Design review of a minibinder against GDP-mannose pyrophosphatase

The starting design was a 69-residue minibinder with three helices and a C-terminal tail. It sat against a GDP-mannose pyrophosphatase from Bdellovibrionota, possibly a single domain of the full protein. All structures and binding outcomes described here came from modelling, and none was measured.

Target sequence: MTLPKIVSTEPLFSGPAFDIHRETVEFDENRRFERDILKHPGAVVIVPMIADQRFIMLRQYRHALREFILEFPAGTLEPNEDPLVCAKRELIEETGYAASEWKDLGTLYPAPGFCNEIQYCYLASNLSPAHANKDEDEIIESLELSRDEIEAYIKNNQLRDAKSIALLLRLDIYQGAR

Starting binder sequence: MKLTREELVKKLEELDEEYQKARALFEAGKEEPKQAGKMKRIRRKMRKLLRGNPASKKTRKKYGGVIKY

This is the structural model for those sequences.
């Protein structure tokens, strides 16, 4: 099966975090349509396991929702940054912990209908305190939660972040716990 | 006190050089917590410069793109 062709691209917006392009797509000689696509540099998501079945999550302000939400740490890739390197950096920056064990949890497509973001996901284990400047953490609240507490938040609709929920399933599958 | 566009770009280039040095040490596994802290502080300085001074769209895209969404 061959992909439809992009026959033209028009930049509509260029911002510090993403671009929007209008792409004209051709399925065959007489069928064309336009798609406005958010171009995102990619992100990492880290599941920090501080002890068996205990995790660090963040309460993070998300301006698009005007809400503080519960989620696993995440960060945007820098230009030409390897995803694992980014994950290590973001874990320290957001939680103040470094990790000595890293396991690939695969990728996620958070909004494939209009955005090409890929989230590279990792399990981080064997955490230790890092000597990052704590004064810079004023807006981020970290929480240590058990698996049971996280599942209760899912049940009562207090954890609604898609990537965080998906990674609990991935963790079970990749560790063979089902 | 506002910077000209040329002065802003020069300061951002200097900060980017410092950032890339810290990043290289971080990628080499050297003093990872310290280097992560340096990278974070340098990015904060760059954001403050961009908020305080007029910049072209190209400059904002090149230096301002670490906003969490």
């Amino acid at each position: 099966m061959t992909l439809p062709k992009i026959v033209s691209t028009e930049p509509l917006f260029s911002g510090p975090a993403f671009d929007i392009h209008r792409e004209t797509v051709e399925f065959d000689e007489n069928r064309r349509f336009e798609r406005d696509i958010l171009k995102h540099p990619g992100a990492v998501v880290i599941v920090p396991m501080i002890a068996d079945q205990r995790f660090i999550m963040l309460r993070q302000y998300r301006h698009a929702l005007r809400e503080f939400i519960l989620e696993f740490p995440a960060g945007t890739l820098e230009p030409n940054e390897d995803p694992l390197v980014c994950a290590k950096r973001e874990l320290i920056e957001e939680t103040g912990y470094a990790a000595s064990e890293w396991k690939d949890l695969g990728t996620l497509y958070p909004a494939p209908g209009f955005c090409n973001e890929i989230q590279y996901c990792y399990l981080a284990s064997n955490l230790s305190p890092a000597h990052a400047n704590k004064d810079e953490d004023e807006i981020i609240e970290s929480l240590e939660l058990s698996r049971d507490e996280i599942e209760a938040y899912i049940k009562n609709n207090q954890l609604r972040d898609a990537k965080s929920i998906a990674l609990l399933l991935r963790l079970d599958i990749y560790q063979g716990a089902r | 006190m506002k910077l000209t566009r040329e002065e802003l770009v020069k300061k951002l280039e200097e900060l980017d050089e410092e950032y890339q040095k810290a990043r290289a040490l971080f990628e080499a596994g050297k003093e990872e917590p310290k280097q992560a802290g340096k990278m974070k502080r340098i990015r904060r300085k760059m954001r403050k410069l961009l908020r305080g001074n007029p910049a072209s769209k190209k400059t904002r895209k090149k230096y301002g793109g670490v906003i969490k969404y």

The binder's first two helices lay against a target helix spanning V85 to E94 and its neighbouring loops. From helix 1, Y19 and R23 engaged the target loop from E78 to E81, while F26 and E27 rested on the target helix. From helix 2, P33, A36, M39, K40 and R43 met target A130, I92, R89, E93 and E78, respectively. Binder K61, in helix 3, paired with target D19, and the tail reached target P16, A17, R62 and E94.

Each candidate was compared with the template, meaning the best design up to that point. Replacements always refer to binder residues.

Candidate 1. Y69D was predicted to leave binding about the same. At the end of the tail, the tyrosine had packed on target A17 and made a backbone hydrogen bond to target R62, whereas the aspartate held no lasting contact. Losing these interactions at no apparent cost suggested that the terminal residue contributed little. The template was unchanged.

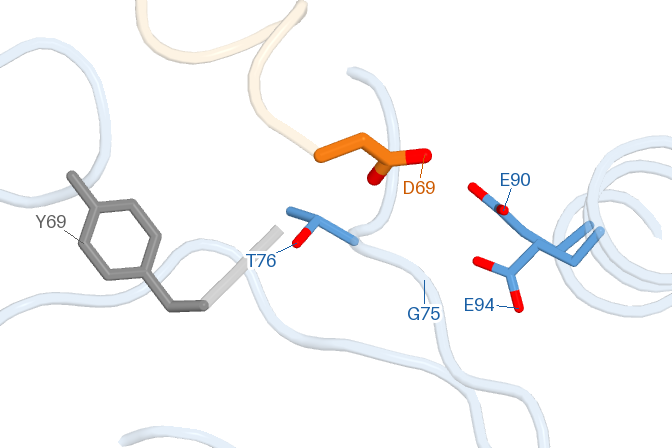
Y69D near target G75, T76, E90 and E94, with the old binder laid onto the new pose, the old side chain in gray, the new one in orange and target residues in blue. Only one of the repeated predictions is pictured each time, with dashes for its possible hydrogen bonds; the text goes by what most predictions agree on, which may be fewer bonds.

Candidate 2. P33L was predicted to weaken binding and was not kept. The proline, in helix 2, had rested against target A130. The leucine variant could not be placed on the target reliably, so its contacts were unknown. Leucine is larger and lacks proline's backbone constraint, and either difference might have disturbed the fit.

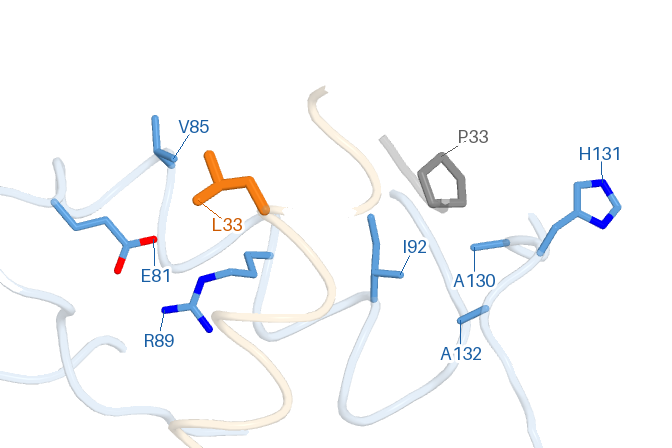
P33L, with the variant laid onto the earlier design's pose, near target V85, R89, I92, A130 and H131.

Candidate 3. R23N brought a predicted loss, and the arginine stayed. From helix 1, it had hydrogen-bonded to the backbone of target P79 and N80 and lain against target E81. The variant's pose was uncertain, but a short, neutral asparagine probably could neither reach that backbone nor complement the acidic loop.

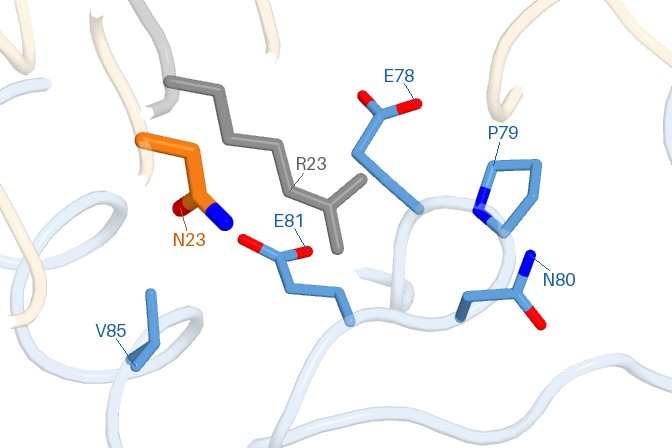
R23N and target E78, P79, N80, E81 and V85.

Candidate 4. With F26Y, the complex was predicted to be destabilized. The phenylalanine in helix 1 had packed on target V85, K88, R89 and I92, a surface to which lysine and arginine can contribute their hydrocarbon stems. No trustworthy pose emerged for the tyrosine variant. Its added hydroxyl may have lacked room or a polar partner in this largely nonpolar patch, and the template kept F26.

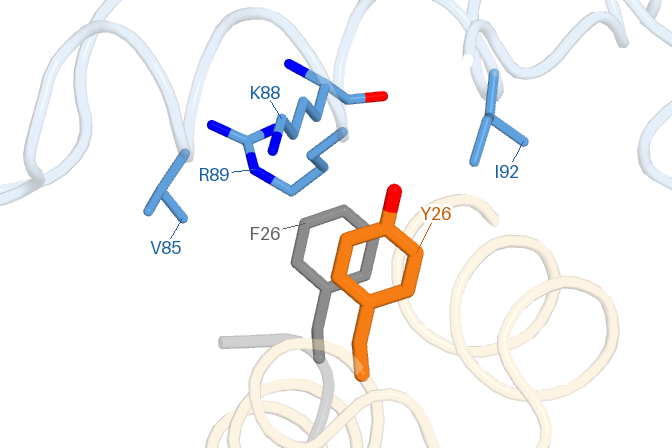
F26Y and target V85, K88, R89 and I92.

Candidate 5. G37M was predicted to strengthen binding. The glycine in helix 2 had made no persistent contact, while the methionine reached out to pack on target H131. The added packing was a plausible cause, although methionine also favors a helix more than glycine does and may have steadied the binder itself. This candidate became the template.

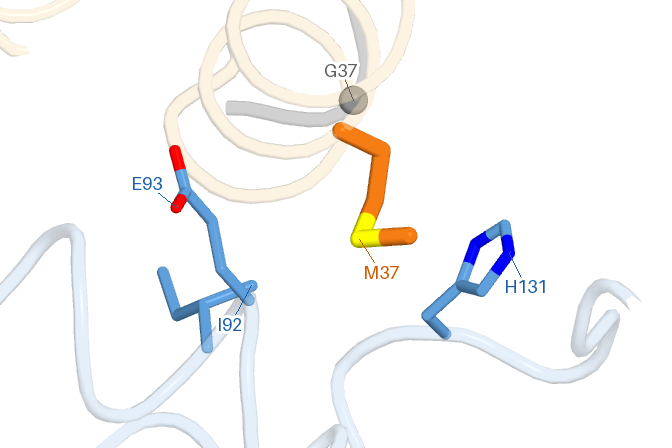
G37M and target I92, E93 and H131.

Candidate 6. G64W was predicted to impair binding. The glycine in helix 3 had only grazed target P16. The tryptophan hydrogen-bonded to that residue's backbone and packed on target P16, A17, F18, H40 and P41. Elsewhere, binder R43 came close to the like-charged target R89. The contacts did not clearly explain the loss, and the replacement was dropped despite its broader footprint.

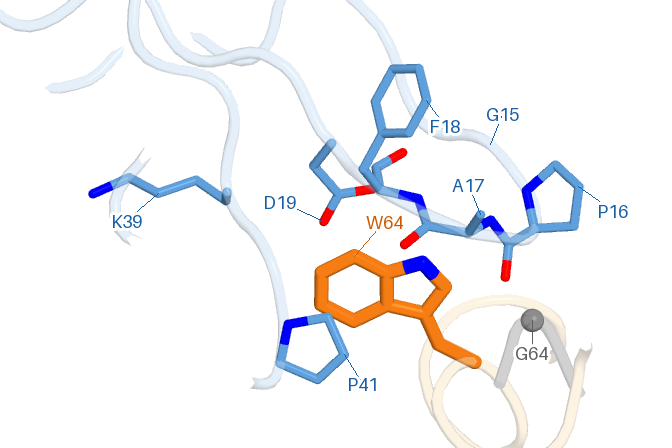
G64W and target residues including P16, A17, F18 and P41.

Candidate 7. A predicted loss followed from R43M. The arginine in helix 2 had formed a salt bridge with target E78, and the methionine found no stable partner. The tail also shifted, with binder Y69 leaving target A17 for target A43, A74 and G75. The likeliest reading was that this acidic spot needed a positive charge, which a long nonpolar chain could not supply. The template retained its arginine.

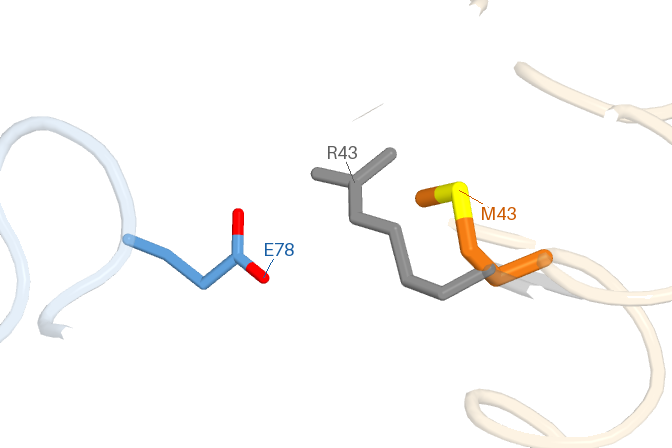
R43M and target E78.

Candidate 8. G65W produced a large predicted gain. The glycine in helix 3 had just brushed target P16, whereas the tryptophan packed on target E78 and P79. Binder R43 gained a salt bridge with target E93, though it also approached the positive target R89, and binder K61 gained a hydrogen bond to the backbone of target G15. The broad ring probably helped by covering the loop already held by binder Y19 and R23, seating helix 3 against the same site. The contrast with G64W suggested that where the ring landed mattered more than how much it touched. This candidate became the template, now carrying G37M+G65W.

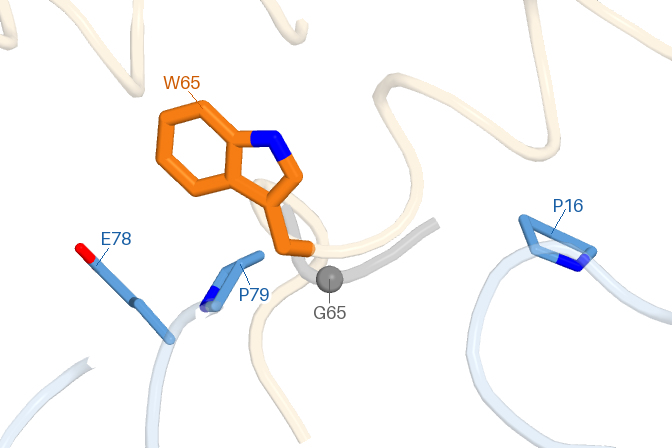
G65W and target P16, E78 and P79.

Candidate 9. M39Q made no appreciable difference to predicted binding. The methionine in helix 2 had packed on target R89, while the glutamine only skimmed target R89 and E93. Salt bridges appeared between binder K40 and target E138 and between binder R44 and target D137. Either these offset the lost packing or that packing had mattered little. The replacement was not adopted.

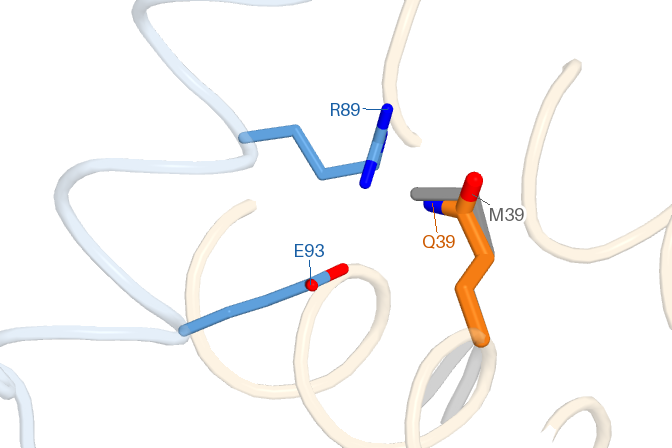
M39Q and target R89 and E93.

Candidate 10. A36K was predicted to destabilize the complex severely. The alanine in helix 2 had sat against target I92, and the lysine variant yielded no dependable pose. A methyl group suits close packing between helices, so a long, charged chain probably could not be accommodated there, even with target E93 nearby. The template kept the alanine.

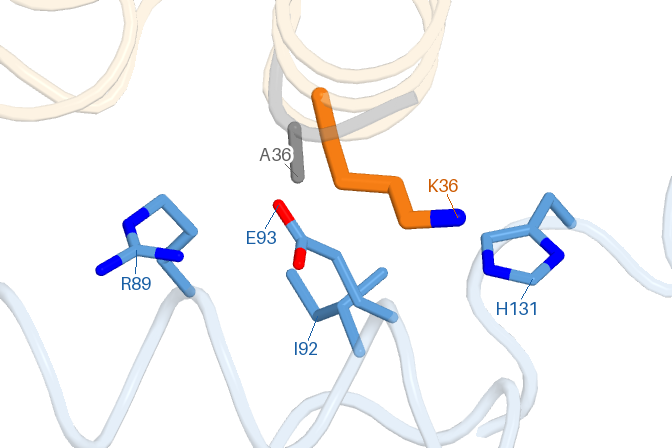
A36K and target R89, I92, E93 and H131.

Candidate 11. For M37F, predicted binding was essentially level. In the current template, the methionine made only glancing contact with target I92, E93, H131 and D135. The phenylalanine packed on target A132, and binder R44 gained packing and a salt bridge with target E138. The position appeared to accept either a flexible or an aromatic hydrophobic group, and methionine remained.

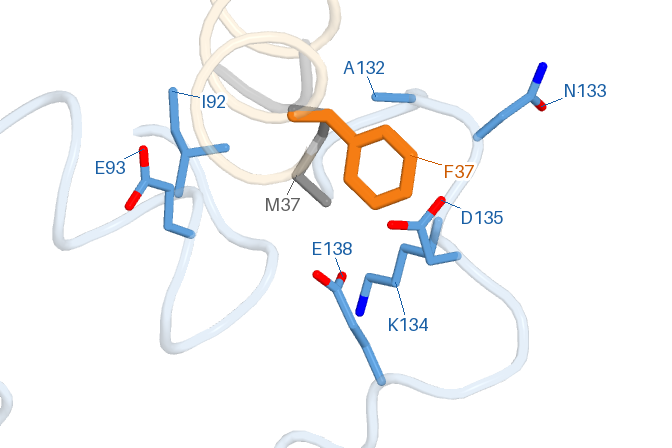
M37F and target residues including I92, E93, A132, D135 and E138.

Candidate 12. F26D was predicted to weaken binding sharply and was discarded. The ring's packing on target V85, K88, R89 and I92 gave way to faint contact with V85 and R89. Although target K88 and R89 are positive, the aspartate formed no salt bridge with them. Together with F26Y, this implied that the patch wanted nonpolar cover, with even a hydroxyl unwelcome.

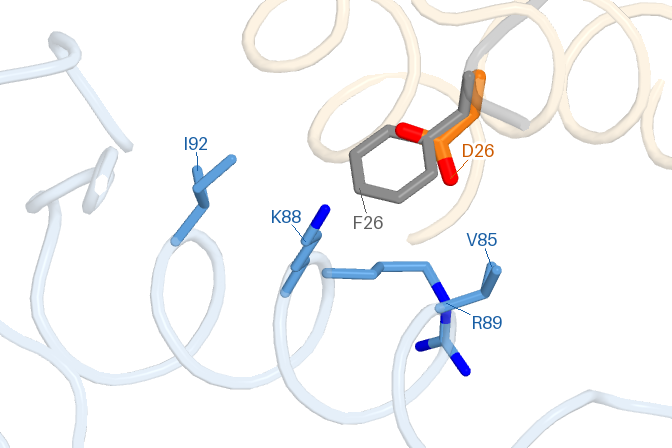
F26D and target V85, K88, R89 and I92.

Candidate 13. R44K was predicted neither to improve nor to impair binding. The arginine in helix 2 had formed a salt bridge with target D135. The lysine paired with target D135 and D137, and binder K40 picked up target E138. Either positive residue seemed to suit this acidic loop, and the extra pairings brought no evident benefit. The template stood.

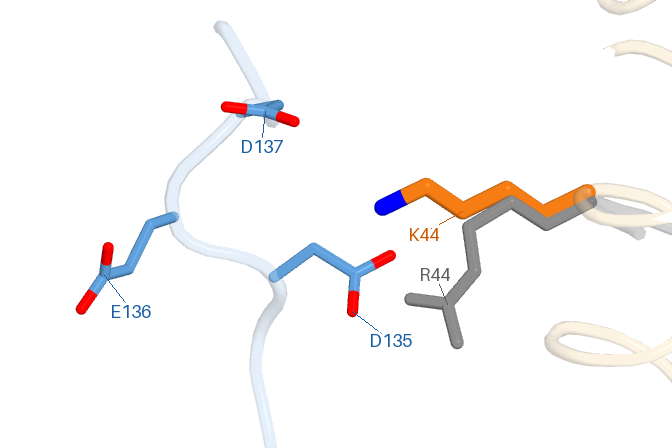
R44K and target D135, E136 and D137.

Candidate 14. R41E left the predicted stability of the complex much as it was. The arginine in helix 2 had made marginal contact with target D135, and the glutamate had no regular partner. Tolerance of a charge reversal beside an acidic loop suggested that this position lay outside the working interface. It was not carried forward.

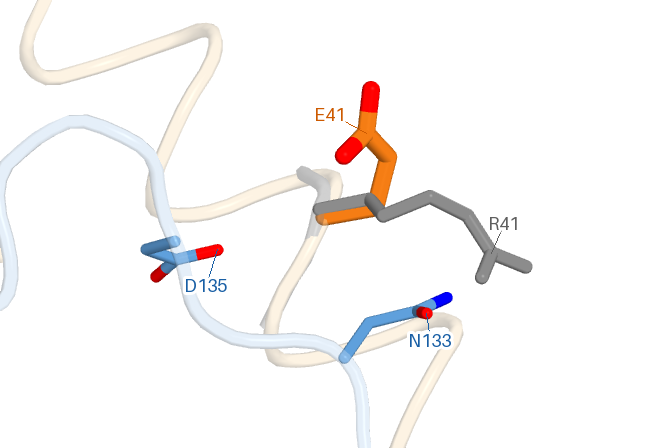
R41E and target N133 and D135.

Candidate 15. R43K was predicted to improve binding. Like the arginine, the lysine formed salt bridges with target E78 and E93 while lying near the positive target R89. Binder K40 gained a salt bridge with target E138, but that had also appeared with M39Q and R44K without benefit, so the contacts alone did not explain the gain. The smaller charged group of lysine may have fitted better between the acids and beside R89, while preserving the charge that methionine had lacked. The template became G37M+R43K+G65W.

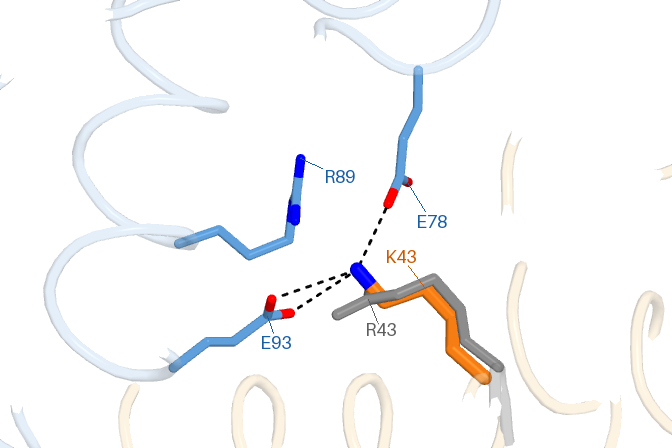
R43K and target E78, R89 and E93.

Candidate 16. R44K, made on this newer template, gave no clear predicted gain or loss. Here the arginine only grazed target D137, and the lysine was similarly loose against target D135 and D137. Binder Y69 also lost a backbone hydrogen bond to target Q60. The pairings of position 44 varied from one model to another, as might be expected at an exposed edge, and the arginine was retained.

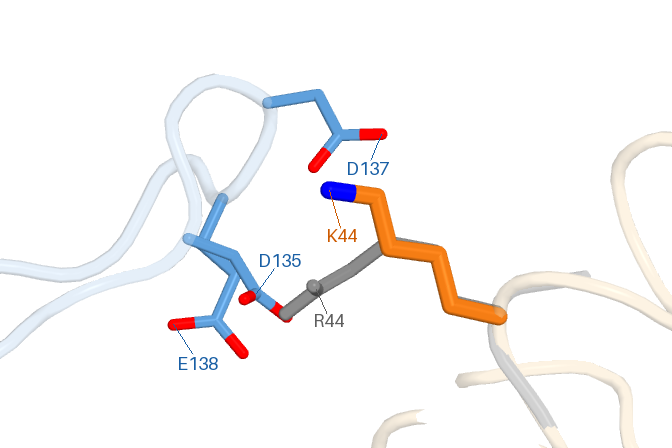
R44K and target D135, D137 and E138.

Candidate 17. Predicted binding held roughly steady with Y69W. The tyrosine had packed on target A17, with backbone hydrogen bonds to target Q60 and R62. The tryptophan kept the A17 and R62 contacts, added packing on target P16 and lost the bond to Q60. As with Y69D, the identity of the terminal side chain seemed to matter little, and the template did not change.

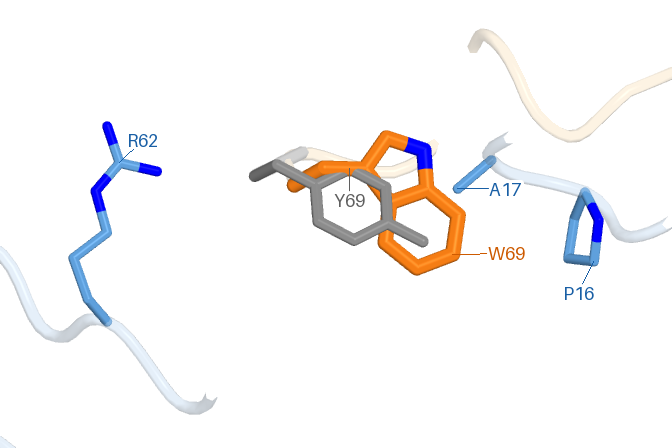
Y69W and target P16, A17 and R62.

The best design overall was candidate 15, G37M+R43K+G65W. It was predicted to bind far more strongly than the starting design, and its interface was modelled with confidence.

Final binder sequence: MKLTREELVKKLEELDEEYQKARALFEAGKEEPKQAMKMKRIKRKMRKLLRGNPASKKTRKKYGWVIKY

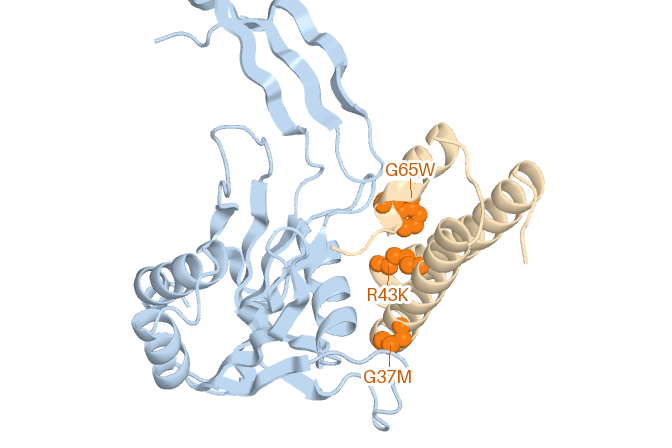
The final complex, with the target in pale blue, the binder in pale orange and the side chains of G37M+R43K+G65W as orange spheres.

The predictions favored a binder that gripped both the target helix from V85 to E93 and the loop from E78 to E81. On the helix, they favored phenylalanine at binder position 26, over target V85, K88 and R89, and a small alanine at 36, against target I92. Beside that helix, proline was preferred to leucine at 33, and methionine at 37 was preferred to glycine, with phenylalanine serving about equally. On the loop, they favored arginine at 23, reaching the backbone of target P79 and N80, and tryptophan at 65, covering target E78 and P79. Between target E78 and E93, position 43 called for a positive charge, preferably lysine. Binder Y19, K40 and K61 also made polar contacts in both the starting and final models, but were never varied.

The changes to avoid, as modelled, were a hydroxyl or acid at binder position 26, a long charged chain at 36, a short neutral residue at 23, an uncharged one at 43 and tryptophan at 64. Positions 39, 41, 44 and 69 tolerated the replacements tried, and extra salt bridges to the target loop from D135 to E138 did not reliably yield a predicted gain.